# Nanobody mutations against PhnG

The target was the phosphonate C-P lyase system protein PhnG from Bacillaceae, possibly a single domain of it.

Target sequence: MEQTLRSEVLAEAPLEELVQWVGQIEEVAEVTVMKKPELGLVMMRVKESVEEQMFNLGELLITECTVSVDGDLGFSAILGQHEQKGKALAIIDAVLHSPSIKWVDIKIEIEKWLEVKRHQQEFEKKKQFVMMNRTKVNFDVMDE

Starting nanobody, numbered sequentially along the chain: EVQLVESGGGLVQAGGSLRLSCVASGIDVDSNFFAWYRQPPGNERDWVATIMPLPTFYADSVKGRFTVSRDNAKNTLYLQMNSLEPEDTATYYCWDFDGDIWGQGTLVTVSS

Predicted complex (target, then binder):
Amino acid sequence: MEQTLRSEVLAEAPLEELVQWVGQIEEVAEVTVMKKPELGLVMMRVKESVEEQMFNLGELLITECTVSVDGDLGFSAILGQHEQKGKALAIIDAVLHSPSIKWVDIKIEIEKWLEVKRHQQEFEKKKQFVMMNRTKVNFDVMDE
Amino acid sequence: EVQLVESGGGLVQAGGSLRLSCVASGIDVDSNFFAWYRQPPGNERDWVATIMPLPTFYADSVKGRFTVSRDNAKNTLYLQMNSLEPEDTATYYCWDFDGDIWGQGTLVTVSS
């Protein structure tokens, strides 16, 4: 699974499933919070189509977290206020990027779990699309 | 070749219980990834549960009522369904993720 897609699937995964992975990791590793889950703001920018210039539309609330898992750093940044999820994602990120052989089996299982989550998320998007077409709900935010 | 055969479906009253079986051949249930899905009449398939070597995951709608398990000696997966509701009426399928193999399904009908 490509790294960008992996991050998207993880960000949409339910917190309670992420916590199960974290529990398995914490049974065999020491987790240290290096930077607590903190709310931040990032500038939302869009490209203006007439002059092709970037404009600031506003600020997005994000949650950022940095952890160490047995000395390997992990990082998360997600939209909204999700402190527990931010920590969980950072812990999983540390394991997924760790060179340690102790994580080989859990990495394999997490990757397969992510493929199942991706499949579920794609299915849910198709289901929502069908329901919107039946009700003829239009999204006015997409101008082309 | 890999085959999955579900059984144990039937008619049950609301509040009742059923246990579904998925017998696997050509693949071991103890070391591979499986899921239970269900398809309500006239609807799309919905995820029910995932069985992995380490953890098990459940859809919110079935948590606390449904339990998955394995019997390695019989190479069989189980879905124990308790406190059944009419909304649980569906054809239930087991799925081998790695091989992308589905069983034929077993119908569960929950009457009110």

All structures were computed, and every effect on binding is a prediction rather than a measurement.

## Step 1: L54H + F57R

The CDR2 pair L54H + F57R ranked far worse than the starting design. Binder L54 had rested on target E109 and hydrogen-bonded to it through the backbone, while F57 had covered target E17, Q20, W21 and W113. The variant could not be placed reliably. Arginine plausibly suited the tryptophan patch poorly, but neither mutation was isolated.

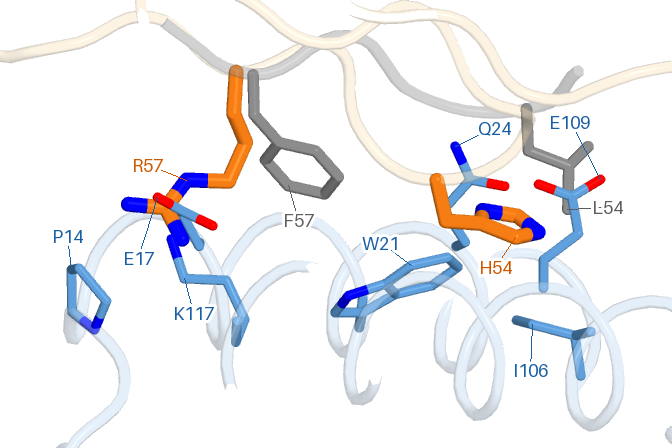
L54H + F57R laid onto the earlier pose near target E17, W21 and E109, with old side chains gray, new ones orange and target residues blue. Only one of the repeated predictions is pictured each time, with dashes for its possible hydrogen bonds; a bond that most other predictions lack is treated as absent in the text.

## Step 2: F57V

F57V alone was heavily disfavored by the calculation, and the starting design remained the incumbent. No dependable binding geometry emerged. Valine is hydrophobic but short, so it probably could not span target E17, Q20, W21 and W113 as the phenyl ring had.

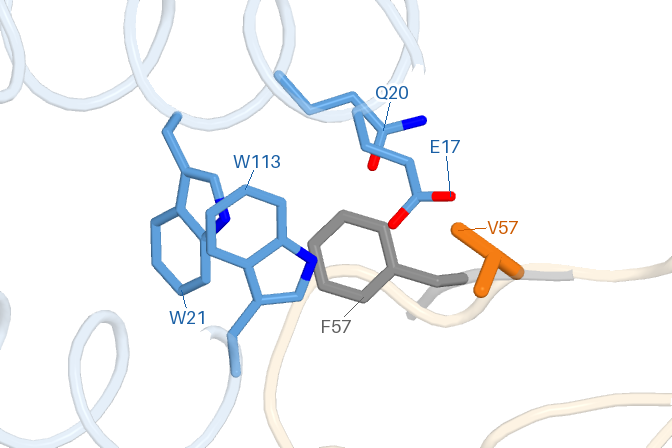
F57V beside target E17, Q20, W21 and W113.

## Step 3: F33A + P55T

With F33A + P55T, the modelled interaction became much stronger, and this variant became the incumbent. In CDR1, A33 kept the phenylalanine's contact with target K112 but gave up E109. In CDR2, T55 lay against target W21 as proline had and added a hydrogen bond to Q24. Binder T56 gained a backbone hydrogen bond to target Q20, while M52 left W21. Removing proline may have let the loop settle into these bonds, although the alanine could also have contributed.

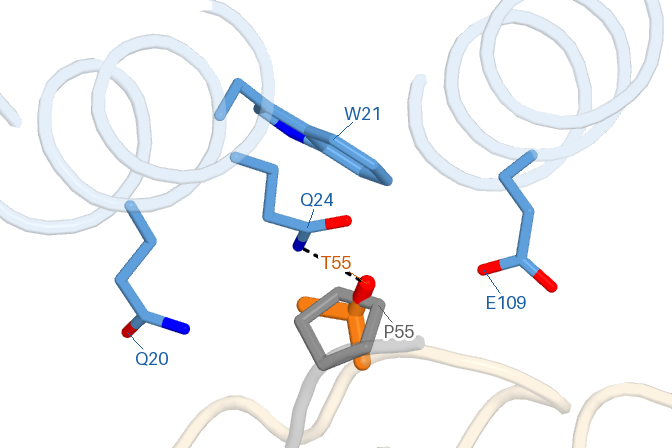
P55T among target Q20, W21, Q24 and E109.

## Step 4: F57H + D98T

F57H + D98T ranked far below the incumbent. The pair put a smaller, polar ring where F57 had met the target's tryptophans and removed the CDR3 carboxylate that had formed a salt bridge with target K112. Either loss might explain why no credible complex was obtained.

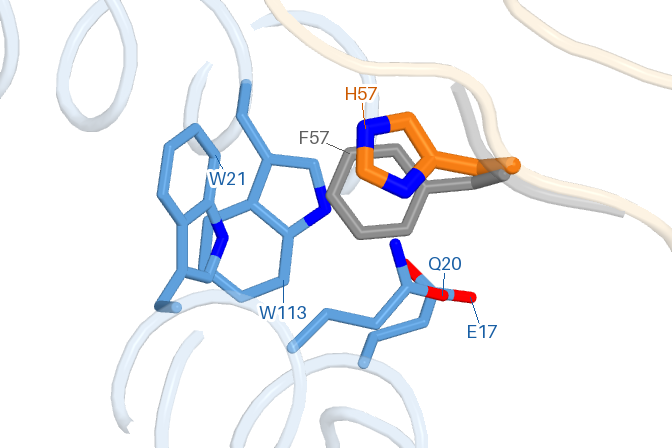
F57H overlaid on the earlier pose, with target E17, Q20, W21 and W113.

## Step 5: P53G + L54I + T55D + F57T

The calculation strongly disfavored P53G + L54I + T55D + F57T. Binder P53 and L54 had leaned on target E109, T55 on W21 and Q24, and F57 on the tryptophan patch. The variant's placement was too uncertain to assign new contacts. Extra flexibility, an aspartate near an acidic surface and the missing ring were all possible causes.

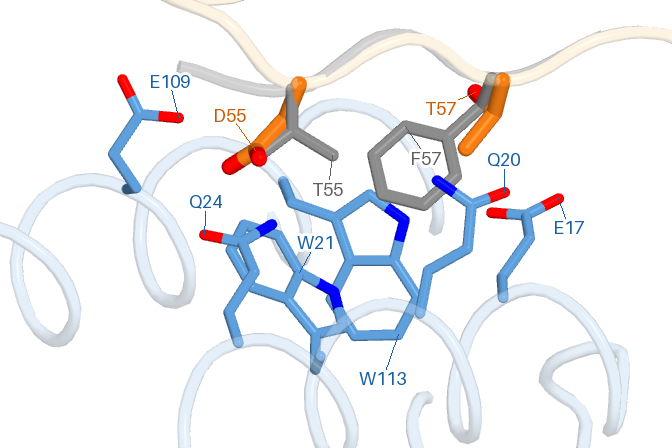
T55D + F57T superimposed on the earlier pose near target E17, W21, Q24, E109 and W113.

## Step 6: P53L

P53L left the ranking essentially unchanged and was not carried forward. Proline had packed against target E109, whereas L53 made a backbone hydrogen bond to it. One modest contact seemed to substitute for another.

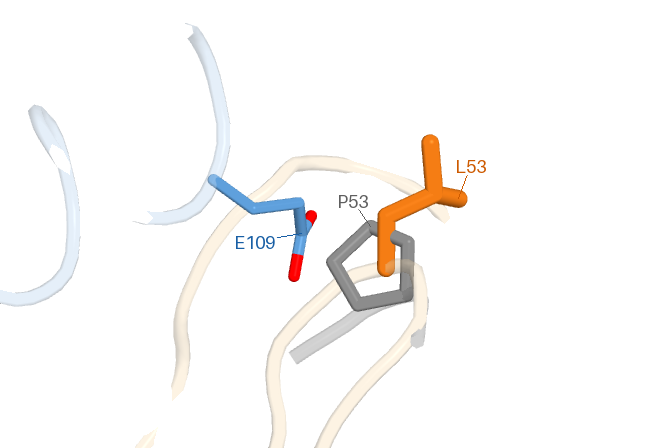
P53L next to target E109.

## Step 7: T55I

T55I was favored by the calculation and joined the incumbent. Threonine's hydrogen bond to target Q24 disappeared, but isoleucine reached beyond W21 to E17, Q20 and W113. Its branched hydrocarbon probably suited the indole rings and the aliphatic parts of the neighboring side chains.

The surrounding contacts changed too. Binder L54 gained packing against target W21 and I106, and its backbone hydrogen bond moved from E109 to Q24. Binder A33 and M52 lost their packing against target K112 and E109, respectively, and F57 now lay against E17, W113 and K117.

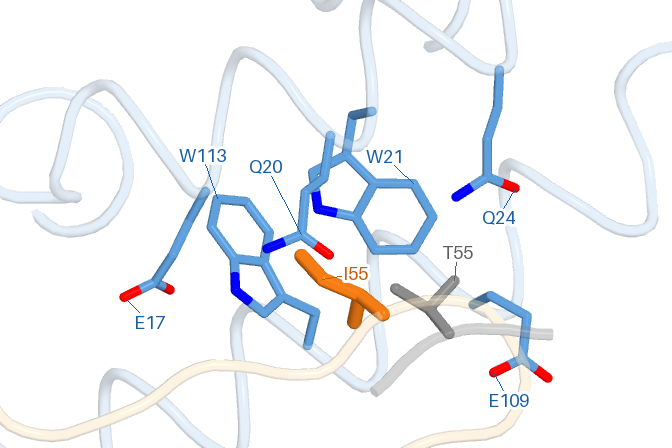
T55I with target E17, Q20, W21, Q24, E109 and W113.

## Step 8: I55R + F57G + F97Y + D98S

I55R + F57G + F97Y + D98S ranked far worse and was discarded. It replaced the hydrophobic residues facing target W21 and W113, added a hydroxyl to the CDR3 ring against E115, V116 and H119, and removed the charge paired with K112. With no trustworthy pose, the damage could not be traced to any one mutation.

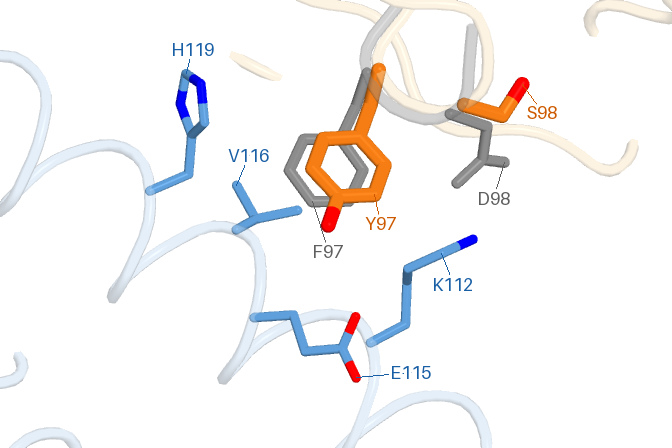
F97Y + D98S laid onto the earlier pose beside target K112, E115, V116 and H119.

## Step 9: L54Y + F57T

L54Y + F57T weakened the modelled interaction, so the incumbent stood. Y54 kept leucine's contacts with target W21, I106 and E109, but met Q24 by packing instead of a backbone hydrogen bond. T57 retained only target E17, losing W113 and K117. Renewed contact between binder A33 and target K112 apparently did not compensate.

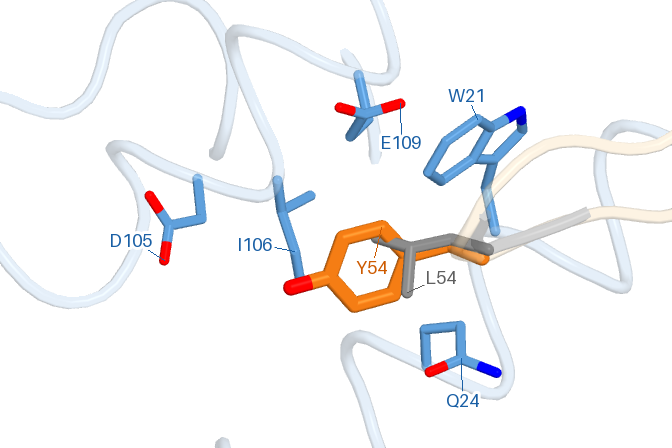
L54Y amid target W21, Q24, D105, I106 and E109.

## Step 10: F57P

On its own, F57P ranked worse than the incumbent. Proline touched target E17 but reached neither W113 nor K117. Binder I55 also lost target E17, while A33 regained K112. A defined pose survived without the phenyl ring, perhaps because I55 now shared the tryptophan patch.

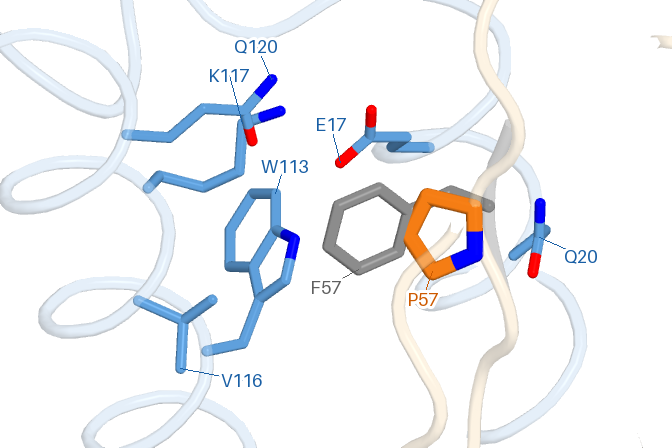
F57P near target E17, Q20, W113 and K117.

## Step 11: D30R + P53K + L54K + T56K

D30R + P53K + L54K + T56K ranked better and became the incumbent. The lysines preserved their predecessors' contacts: K53 with target E109, K54 with W21, I106 and E109, and the backbone hydrogen bonds from positions 54 and 56 to Q24 and Q20. Binder position 30 had no persistent partner before or after, although neighboring S31 gained a backbone hydrogen bond to target K112.

These contacts explained little of the gain. Added positive charge may have complemented target E17, D105 and E109, but no new salt bridge appeared and none of the mutations was tested alone.

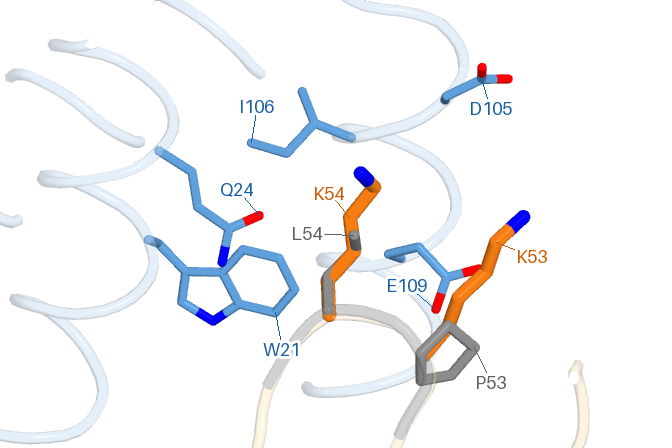
P53K + L54K alongside target W21, Q24, D105, I106 and E109.

## Step 12: N32P + F57P

The calculation disfavored N32P + F57P, and neither mutation was kept. In CDR1, P32 packed against target K112, which asparagine had only grazed, and binder F97 also reached K112. However, P57 again gave up target W113 and K117, and the backbone hydrogen bonds from binder S31 and K56 were lost. The result was consistent with F57P alone.

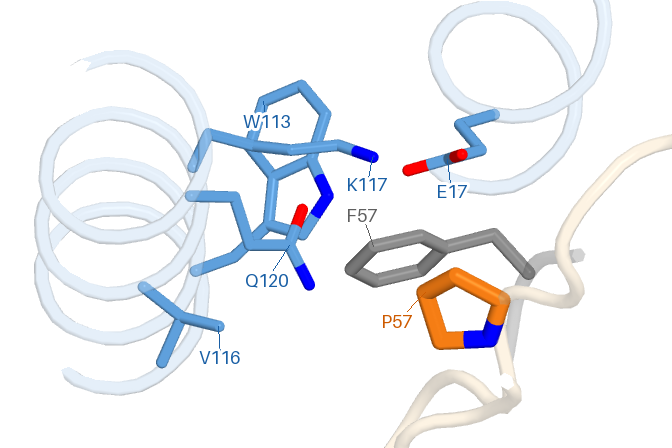
F57P with target E17, W113, V116, K117 and Q120.

## Step 13: I55F

I55F made the modelled interaction much weaker and was rejected. Phenylalanine touched target W21 and Q24 but abandoned E17, Q20 and W113, suggesting that the ring did not fit where isoleucine had. Binder K54 left target W21, and framework R45 lost its backbone hydrogen bond to K127. Gains elsewhere, including a salt bridge from binder K53 to target E109, were apparently insufficient.

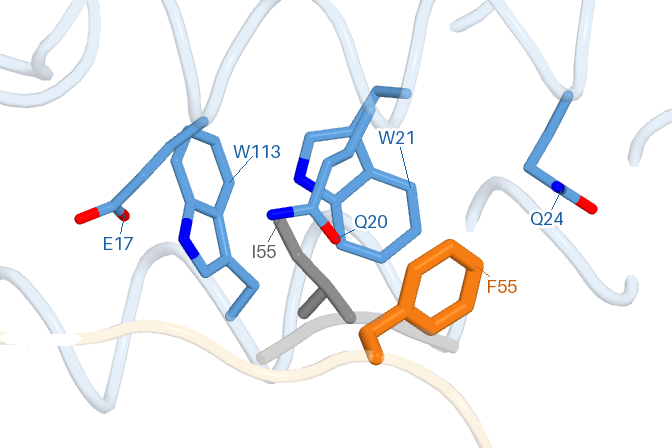
I55F among target E17, Q20, W21, Q24 and W113.

## Step 14: A33Q + I55F + W95L + F97W

A33Q + I55F + W95L + F97W fell far below the incumbent in the ranking. Binder A33 had skimmed target K112 and V116, I55 had sat against the tryptophans, W95 had met H119, and F97 had covered E115, V116 and H119. No reliable arrangement was found. I55F had already been costly alone, so the other mutations could not be judged.

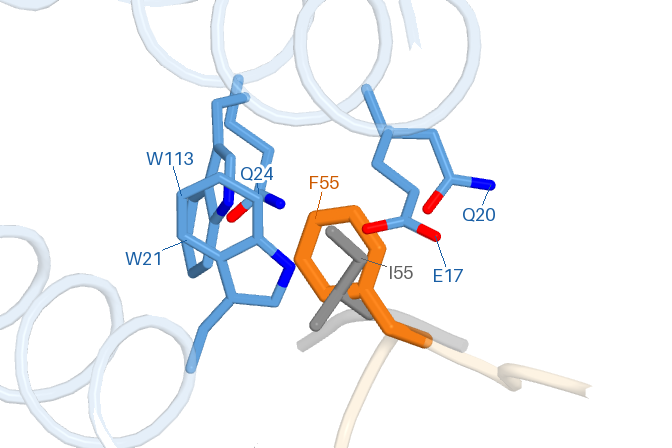
I55F shown with target E17, Q20, W21, Q24 and W113.

## Step 15: F97L

F97L was sharply disfavored by the calculation, leaving the incumbent in place. Leucine kept target E115 and V116 but exchanged H119 for K112, and the pose shifted. Despite some new packing, binder E44 lost its salt bridge with target R134, and R45 and T50 lost hydrogen bonds to K127 and Q120. The phenyl ring therefore seemed to help orient the whole nanobody.

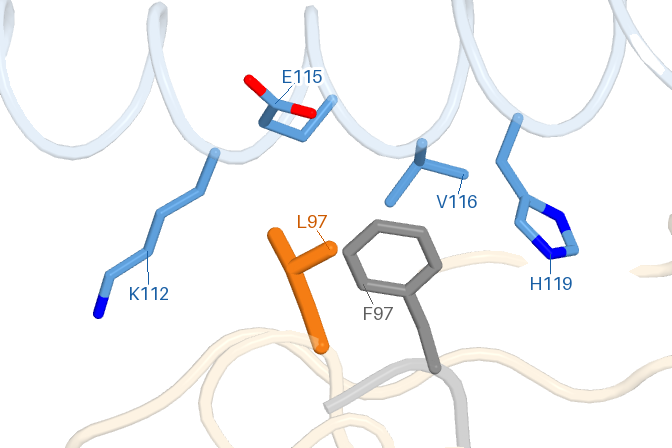
F97L beside target K112, E115, V116 and H119.

## D30R + F33A + P53K + L54K + P55I + T56K

The best design was the incumbent from step 11, which built on steps 3 and 7. It ranked far better than the start, and its interface was predicted with confidence.

Final sequence: EVQLVESGGGLVQAGGSLRLSCVASGIDVRSNAFAWYRQPPGNERDWVATIMKKIKFYADSVKGRFTVSRDNAKNTLYLQMNSLEPEDTATYYCWDFDGDIWGQGTLVTVSS

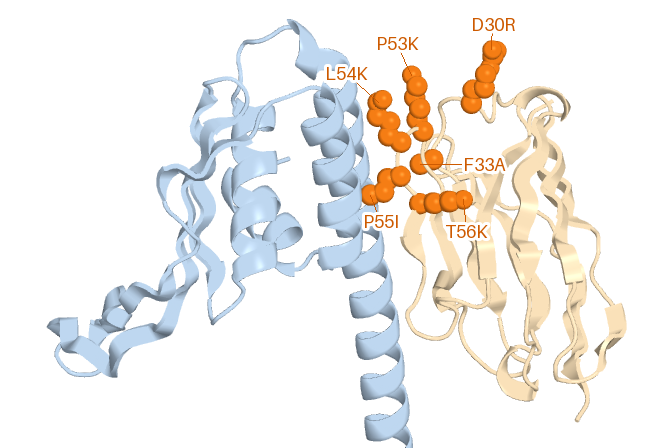
The final complex, with the target pale blue, the binder pale orange and side chains that differ from the start as orange spheres.

The predictions favored a hydrophobic CDR2 core against target W21 and W113, with branched aliphatic I55 and aromatic F57. Around it, they favored lysines at binder positions 53, 54 and 56 together with R30, and a small A33, although these were supported only as parts of combinations. In CDR3, they preferred phenylalanine to leucine at position 97, against target E115, V116 and H119. Salt bridges from binder D98, D46, E44 and K63 to target K112, K127, R134 and E16, respectively, were present but never tested individually.

The clearest changes to avoid were a bulky ring at binder position 55, leucine at 97 and replacement of F57, since every variant lacking that phenylalanine ranked worse.